# Minibinder variants against a Blastococcus monooxygenase

The target is a monooxygenase from Blastococcus.

Target sequence: MPSFTLSLALRSSAPLDDDAVDRIRAAVRPDDPELRVWREPDRAVLHVATECTAVTLDAALDLGMDLADEVDEACPGRVFEVAAMGDEDSQVWRSGP

Starting binder sequence: NSKTVIVPMDGAEIVEDGNGNFFIEFKVLADGFEYIIEMVHNADSEKEAKEDLAKQKKHTVEFV

Here is the predicted structure of the unmutated complex.
Amino acid sequence: MPSFTLSLALRSSAPLDDDAVDRIRAAVRPDDPELRVWREPDRAVLHVATECTAVTLDAALDLGMDLADEVDEACPGRVFEVAAMGDEDSQVWRSGP
Amino acid sequence: NSKTVIVPMDGAEIVEDGNGNFFIEFKVLADGFEYIIEMVHNADSEKEAKEDLAKQKKHTVEFV
Repeated sequence: MPSFTLSLALRSSAPLDDDAVDRIRAAVRPDDPELRVWREPDRAVLHVATECTAVTLDAALDLGMDLADEVDEACPGRVFEVAAMGDEDSQVWRSGP
Repeated sequence: NSKTVIVPMDGAEIVEDGNGNFFIEFKVLADGFEYIIEMVHNADSEKEAKEDLAKQKKHTVEFV
């Protein structure tokens, strides 16, 4: 089954410091060793990325949207971008500005 | 309703953040607005990231 990199970005509505990132990393899929969570230093934007397997790129993006729901539960804000990247193609869900 | 845009890969760049993450970054014009799309890449170096970007043939963006 093909492998994909999932990534997403959330614009936080609350202060986003290193302690908040640590809490979110502990809350979102604590058993996933590939999960990475970090913040942009000058913006209230949270990034989350991991690896998955799926039958198709569309299915991988659906898994990314599931991850976005989990992240949204852990971090107040608005997910505005979800991406799935395979070897030769990628698909991005993008919400307005 | 969503809009789907196929993005030319020759306009994409590799960007490294301060945390060692590599992004494929490109701009998309939709409904008169310019969006910057940043997709995380699982690569250990800029060279590896560029090689992986060169393999990409199609990038589709769905605007909601």

All structures and binding effects described here are computed, and it would take experiments to confirm them.

## Trial 1

Q: The binder's D17 hydrogen-bonds to target W38, and its K58 pairs backbone to backbone with target E88 and S90. What do D to P at position 17 and K to R at position 58 do to affinity?

A: They leave predicted affinity about unchanged, so the starting sequence remains the working design. P17 has no steady target contact and binder N42 stops resting against target E51, while R58 keeps the backbone bonds. The loop's hydrogen bond to W38 seems dispensable.

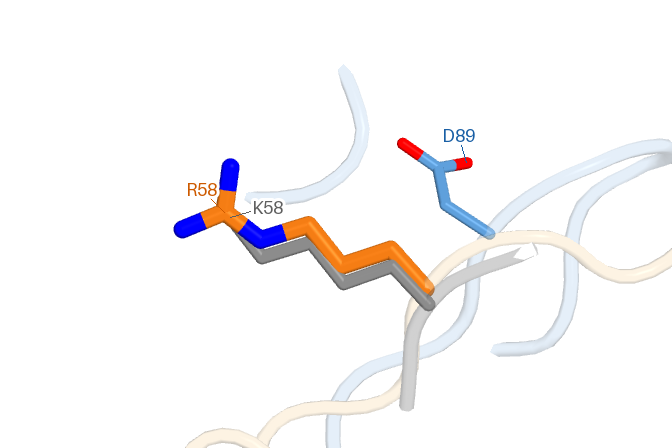
K to R at position 58, with the old side chain in gray, the new one in orange and target D89 in blue. Throughout, dashed lines are the polar contacts of just the one model drawn; the description keeps to bonds found in a majority of the models.

## Trial 2

Q: Binder Y35 lies against target R94, G96 and P97, while K55, in the binder's helix, grazes target D87 and E88. How do Y to G at position 35 and K to E at position 55 affect recognition?

A: Predicted recognition suffers greatly, and both mutations are dropped. The variant cannot be placed reliably on the target. Glycine removes an aromatic surface and may loosen the strand, while glutamate brings negative charge near an acidic loop. Either could be responsible.

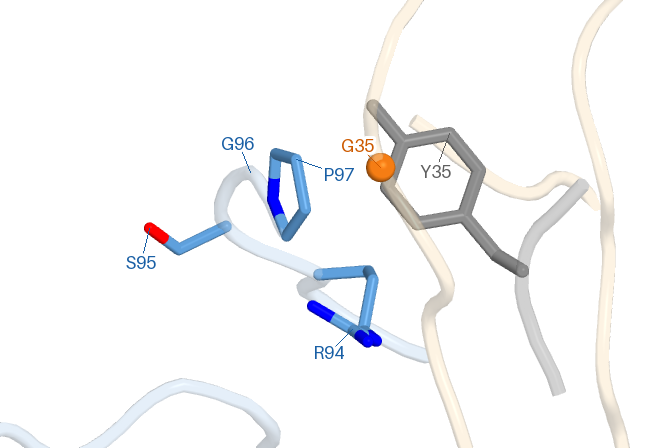
Y to G at position 35, overlaid on the working design's pose beside target R94, S95, G96 and P97.

## Trial 3

Q: V61, in the binder's fifth strand, rests on target V92. Does V to M at position 61 raise, lower or preserve binding?

A: It lowers predicted binding, so valine stays. M61 leans on target R94 instead of V92. Binder I37 gains contact with target E81, and binder Y35 loses target G96. A compact valine probably fits against V92 better than a long, flexible methionine.

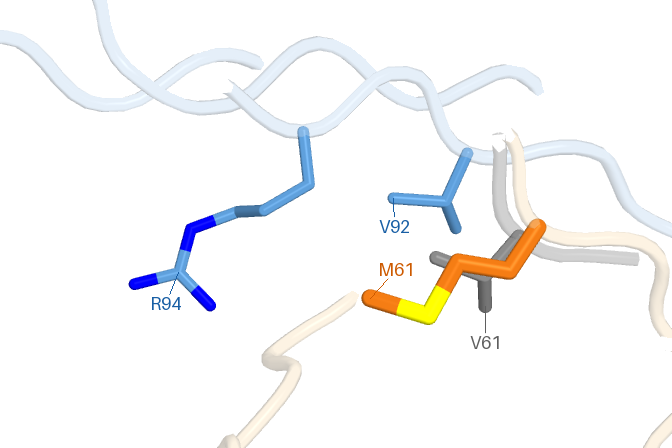
V to M at position 61, with target V92 and R94.

## Trial 4

Q: Binder I36 only brushes target E81 and R94, whereas binder K57 holds target E88 through packing, a backbone hydrogen bond and a salt bridge. What is the verdict on I to W at position 36 with K to T at position 57?

A: Unfavorable: modelled binding is weaker, and neither mutation is kept. The binder sits differently, with T57 hydrogen-bonding to target T5 and touching T5 and M85, and W36 finding no steady partner. Losing the hold on E88 may be the cause, though the bulky tryptophan could also contribute.

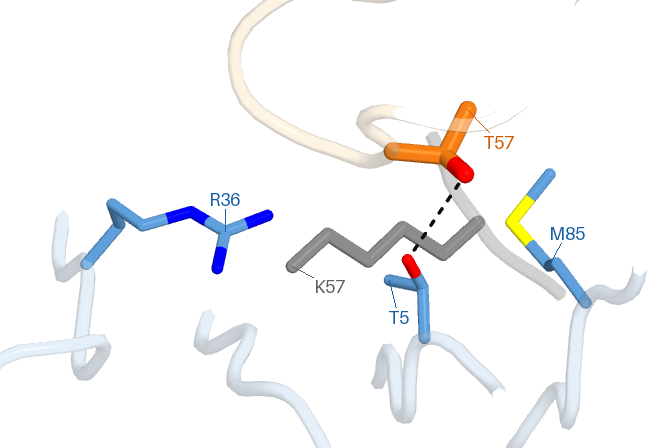
K to T at position 57, with the old binder overlaid on the new pose near target T5, R36 and M85.

## Trial 5

Q: Binder N19 skims target W38 and R39, and binder E62 pairs with the backbone of target V92 and R94. What would you expect from N to D at position 19 and E to L at position 62?

A: Probably nothing: computed binding is about the same, and the working design stands. D19 remains peripheral and L62 keeps the strand pairing, presumably because backbone bonds can be made with many different side chains.

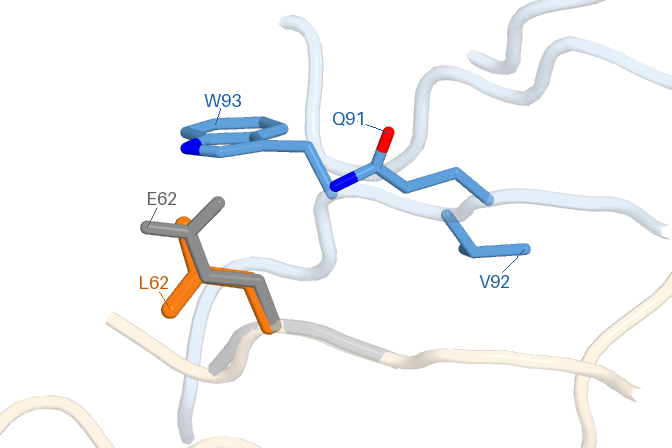
E to L at position 62, with target Q91, V92 and W93.

## Trial 6

Q: Binder I36 lightly touches target E81 and R94, and binder F63 lies against R94. What do I to E at position 36 and F to I at position 63 do to affinity?

A: They leave predicted affinity much as it is and are not carried forward. E36 stays at the margin, I63 still meets R94, and binder F33 picks up target P97. The aromatic ring at position 63 appears unnecessary.

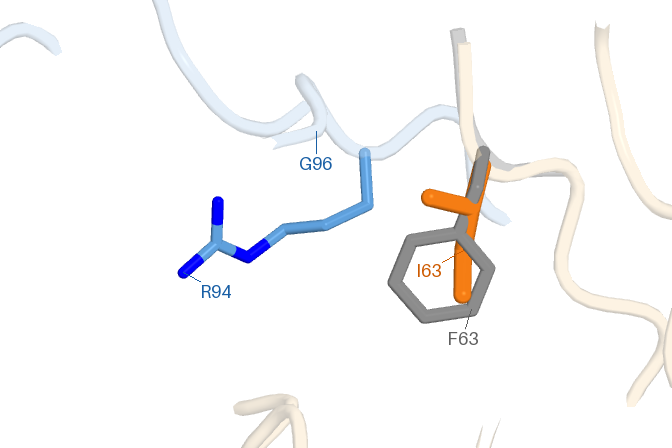
F to I at position 63, with target R94 and G96.

## Trial 7

Q: The binder's loop residue K57 grips target E88 through both backbone and side chain. How does K to R at position 57 affect recognition?

A: Predicted recognition looks essentially the same, and lysine stays. Arginine reproduces the salt bridge, packing and backbone bond, while binder F33 gains contact with target P97. Either long, positive side chain seems to suit this glutamate.

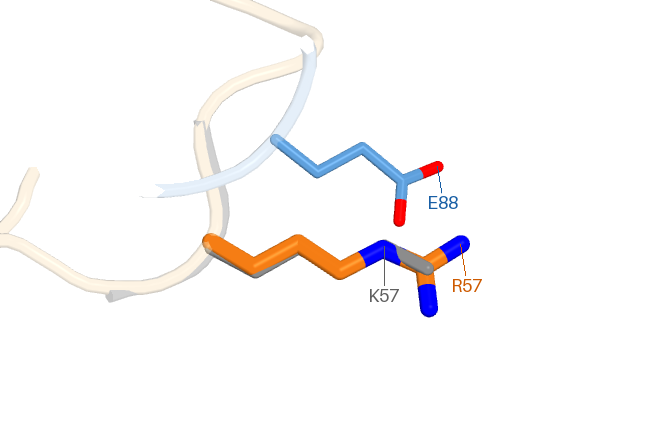
K to R at position 57, with target E88.

## Trial 8

Q: Binder N42 touches and hydrogen-bonds to target E51, and binder V61 sits on target V92. Do N to E at position 42 and V to I at position 61 raise, lower or preserve binding?

A: They lower predicted binding sharply and are set aside. No dependable bound arrangement emerges. E42 might repel E51, or isoleucine might crowd a spot suited to valine, and this trial cannot separate the two.

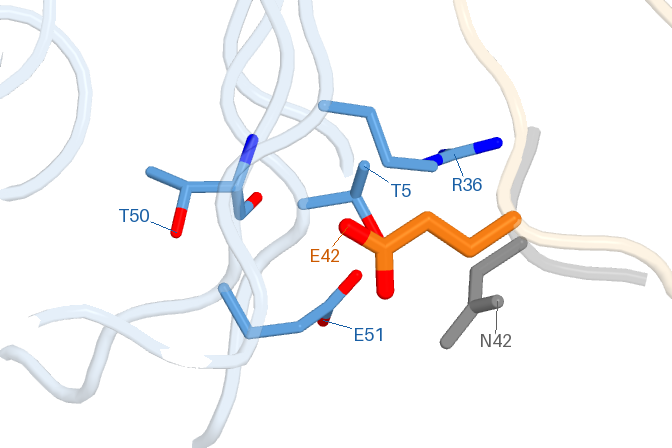
N to E at position 42, overlaid on the working design's pose near target T5, R36, T50 and E51.

## Trial 9

Q: Binder K55 makes only glancing contact with target D87 and E88. What is the verdict on K to Y at position 55?

A: Strongly unfavorable: predicted binding is far weaker, so lysine stays. The variant has no reliable placement, which such faint contacts do not explain. Lysine may offer longer-range attraction to the acidic loop or support the binder's helix, and either idea would also fit trial 2.

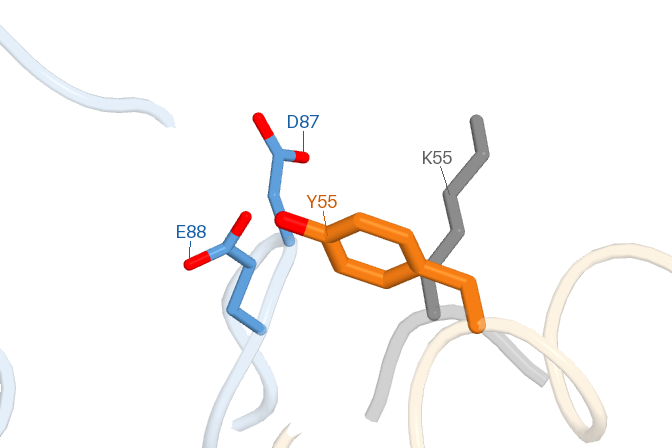
K to Y at position 55, overlaid on the working design's pose beside target D87 and E88.

## Trial 10

Q: H59, in the binder's fifth strand, hydrogen-bonds to target S90. What would you expect H to A at position 59 to do to binding?

A: Probably strengthen it, by a large predicted margin, and this variant becomes the working design. A59 nestles against S90, which now hydrogen-bonds to binder Q56. Binder F33 and I37 gain contact with target P97 and E81, respectively. In exchange, binder N42 and Q56 lose their packing against target E51 and D89, and binder K58 loses its backbone bond to target E88. A small side chain may let the strands settle together, outweighing the lost contacts.

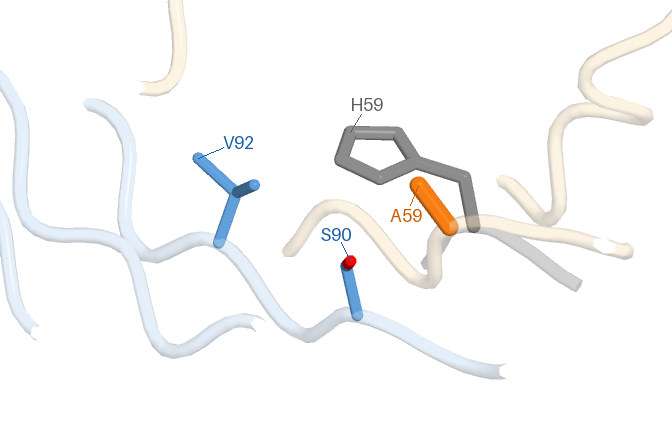
H to A at position 59, with target S90 and V92.

## Trial 11

Q: Binder N42 now only grazes target T5, E34, R36 and E51, while binder E62 pairs with the backbone of target V92 and R94. What do N to D at position 42 and E to K at position 62 do to affinity?

A: They leave computed affinity about level, and neither is adopted. K62 keeps the pairing and adds a salt bridge to target D58, plus packing and a hydrogen bond with target Q91. However, D42 sits near the like charges of target E34 and E51, and binder F33 and Y35 lose target P97 and G96, respectively. Gains and losses may cancel.

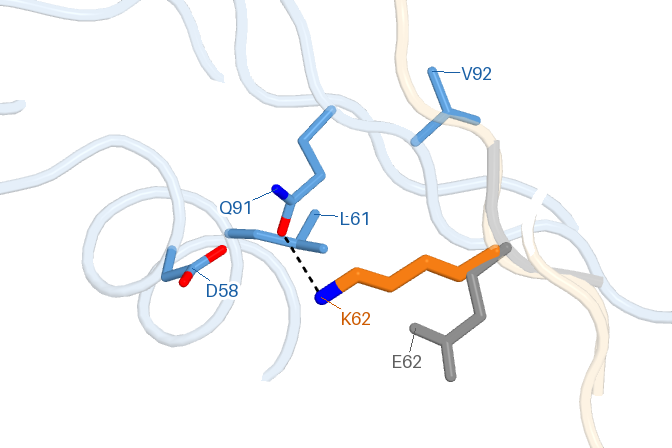
E to K at position 62, with target D58, L61, Q91 and V92.

## Trial 12

Q: Binder V61 still lies against target V92. How does V to E at position 61 affect recognition?

A: Predicted recognition suffers severely, and valine is retained. No trustworthy pose is found. A charge is probably costly against the nonpolar V92, and the methionine result suggests that shape matters here too.

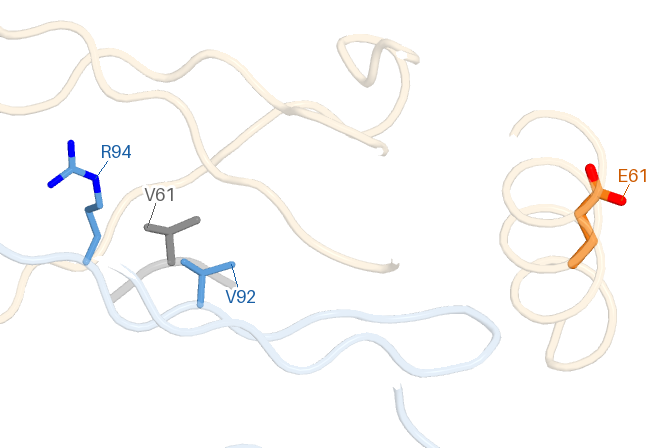
V to E at position 61, overlaid on the working design's pose with target V92 and R94.

## Trial 13

Q: Binder E62 makes backbone bonds to target V92 and R94, and binder F63 rests on R94. Do E to I at position 62 and F to I at position 63 raise, lower or preserve binding?

A: They raise predicted binding, and both join A59 in the working design. I62 keeps the backbone bonds and adds packing against target Q91, while I63 just brushes target R94 and G96. Isoleucine branches close to the backbone and favors strands, which might explain why the pair with leucine at position 62 shows no such gain. Neither mutation is tested alone, so the credit belongs to the pair.

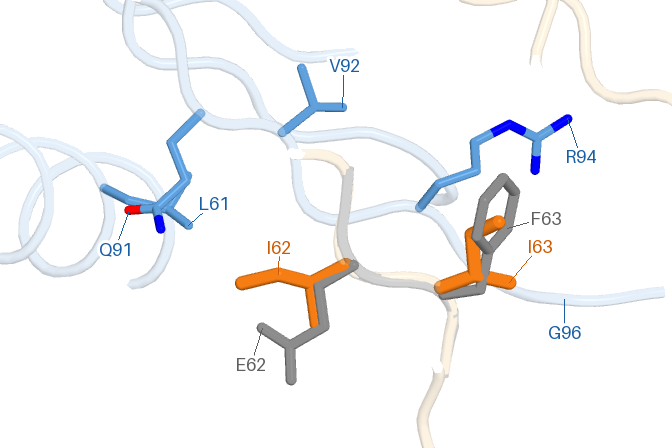
E to I at position 62 and F to I at position 63, with target L61, Q91, V92, R94 and G96.

## Trial 14

Q: H41, in the loop after the binder's fourth strand, leans on target M85. What is the verdict on H to V at position 41?

A: Favorable: modelled binding is stronger, and V41 enters the working design. Valine keeps the M85 contact, and the neighboring binder N42 regains its hydrogen bond and packing with target E51. A smaller, nonpolar side chain plausibly suits methionine better and lets the loop settle.

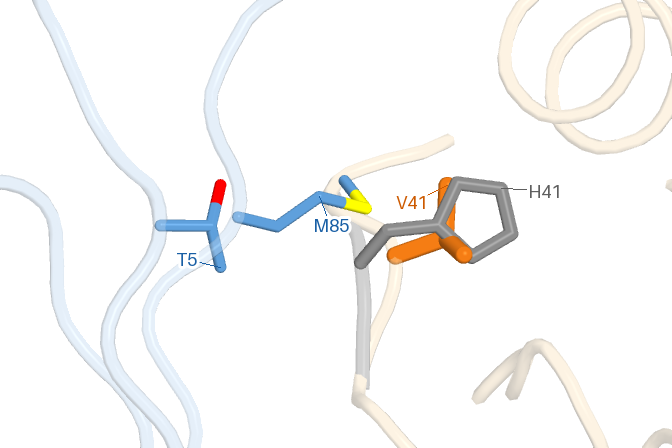
H to V at position 41, with target T5 and M85.

## Trial 15

Q: Binder N42 again touches and hydrogen-bonds to target E51. What would you expect N to S at position 42 to do to binding?

A: Probably nothing: the prediction is about the same, and asparagine stays. The shorter serine scarcely reaches target T5 and E51, suggesting that the hydrogen bond to E51 contributes little.

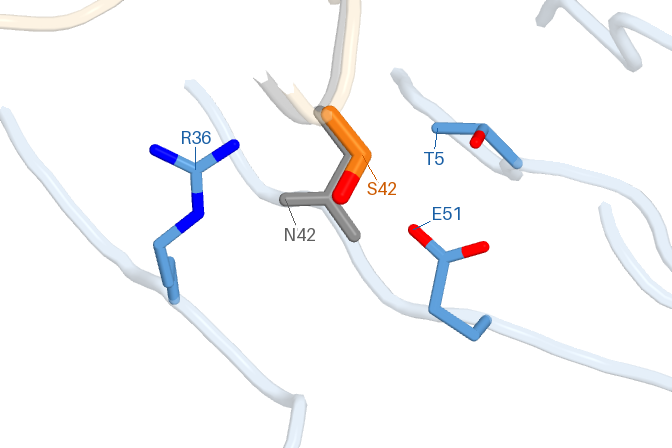
N to S at position 42, with target T5, R36 and E51.

## Trial 16

Q: The binder's loop residue N21 hydrogen-bonds to target R36 and lies against target W38. What does N to E at position 21 do to affinity?

A: It leaves predicted affinity essentially unchanged and is not kept. E21 forms a salt bridge with R36 and still meets W38, which binder N19 now touches more closely. The cost of drawing charged groups away from water may offset the new attraction.

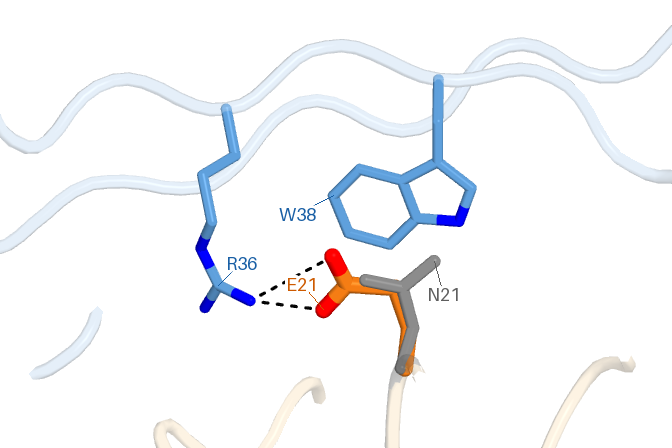
N to E at position 21, with target R36 and W38.

## The best design and what the predictions favor

The best design carries H to V at position 41, H to A at position 59, E to I at position 62 and F to I at position 63. It is predicted to bind far better than the starting design, and its interface is modelled with confidence.

Final binder sequence: NSKTVIVPMDGAEIVEDGNGNFFIEFKVLADGFEYIIEMVVNADSEKEAKEDLAKQKKATVIIV

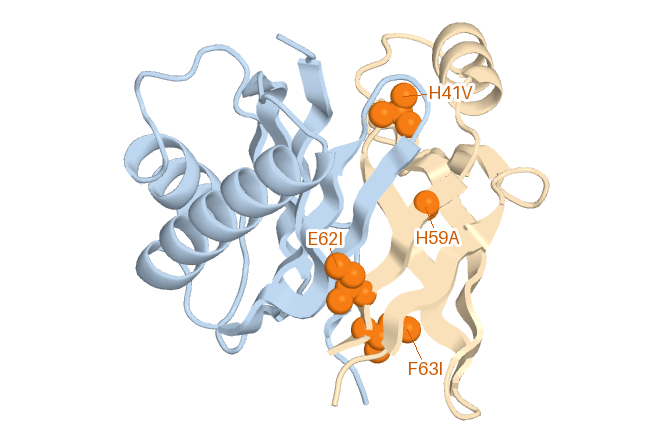
The whole final complex, with the target in pale blue, the binder in pale orange and the side chains that differ from the start as orange spheres.

The predictions favor a binder whose residues 58 to 64 pair, backbone to backbone, with the target from S90 to G96. Along this strand they prefer a small alanine at position 59, valine at 61 against target V92, and isoleucines together at 62 and 63. They also favor a compact nonpolar residue at binder position 41 against target M85, lysine at 55 near the acidic loop, and lysine or arginine at 57 for target E88.

Binder F23 and V40 cover target W38, while binder Y35, I37 and M39 pack along the target from S90 to P97, although none of these is tested alone. Binder positions 17, 19 and 21 accept the substitutions tried, as 42 accepts serine, and extra salt bridges bring no clear predicted gain.

The predictions argue against a long or charged side chain at position 61, histidine at 41 or 59, and replacing the lysine at 55. Glycine at 35, tryptophan at 36, glutamate at 42, threonine at 57 and isoleucine at 61 also call for caution, though each appears only alongside another mutation.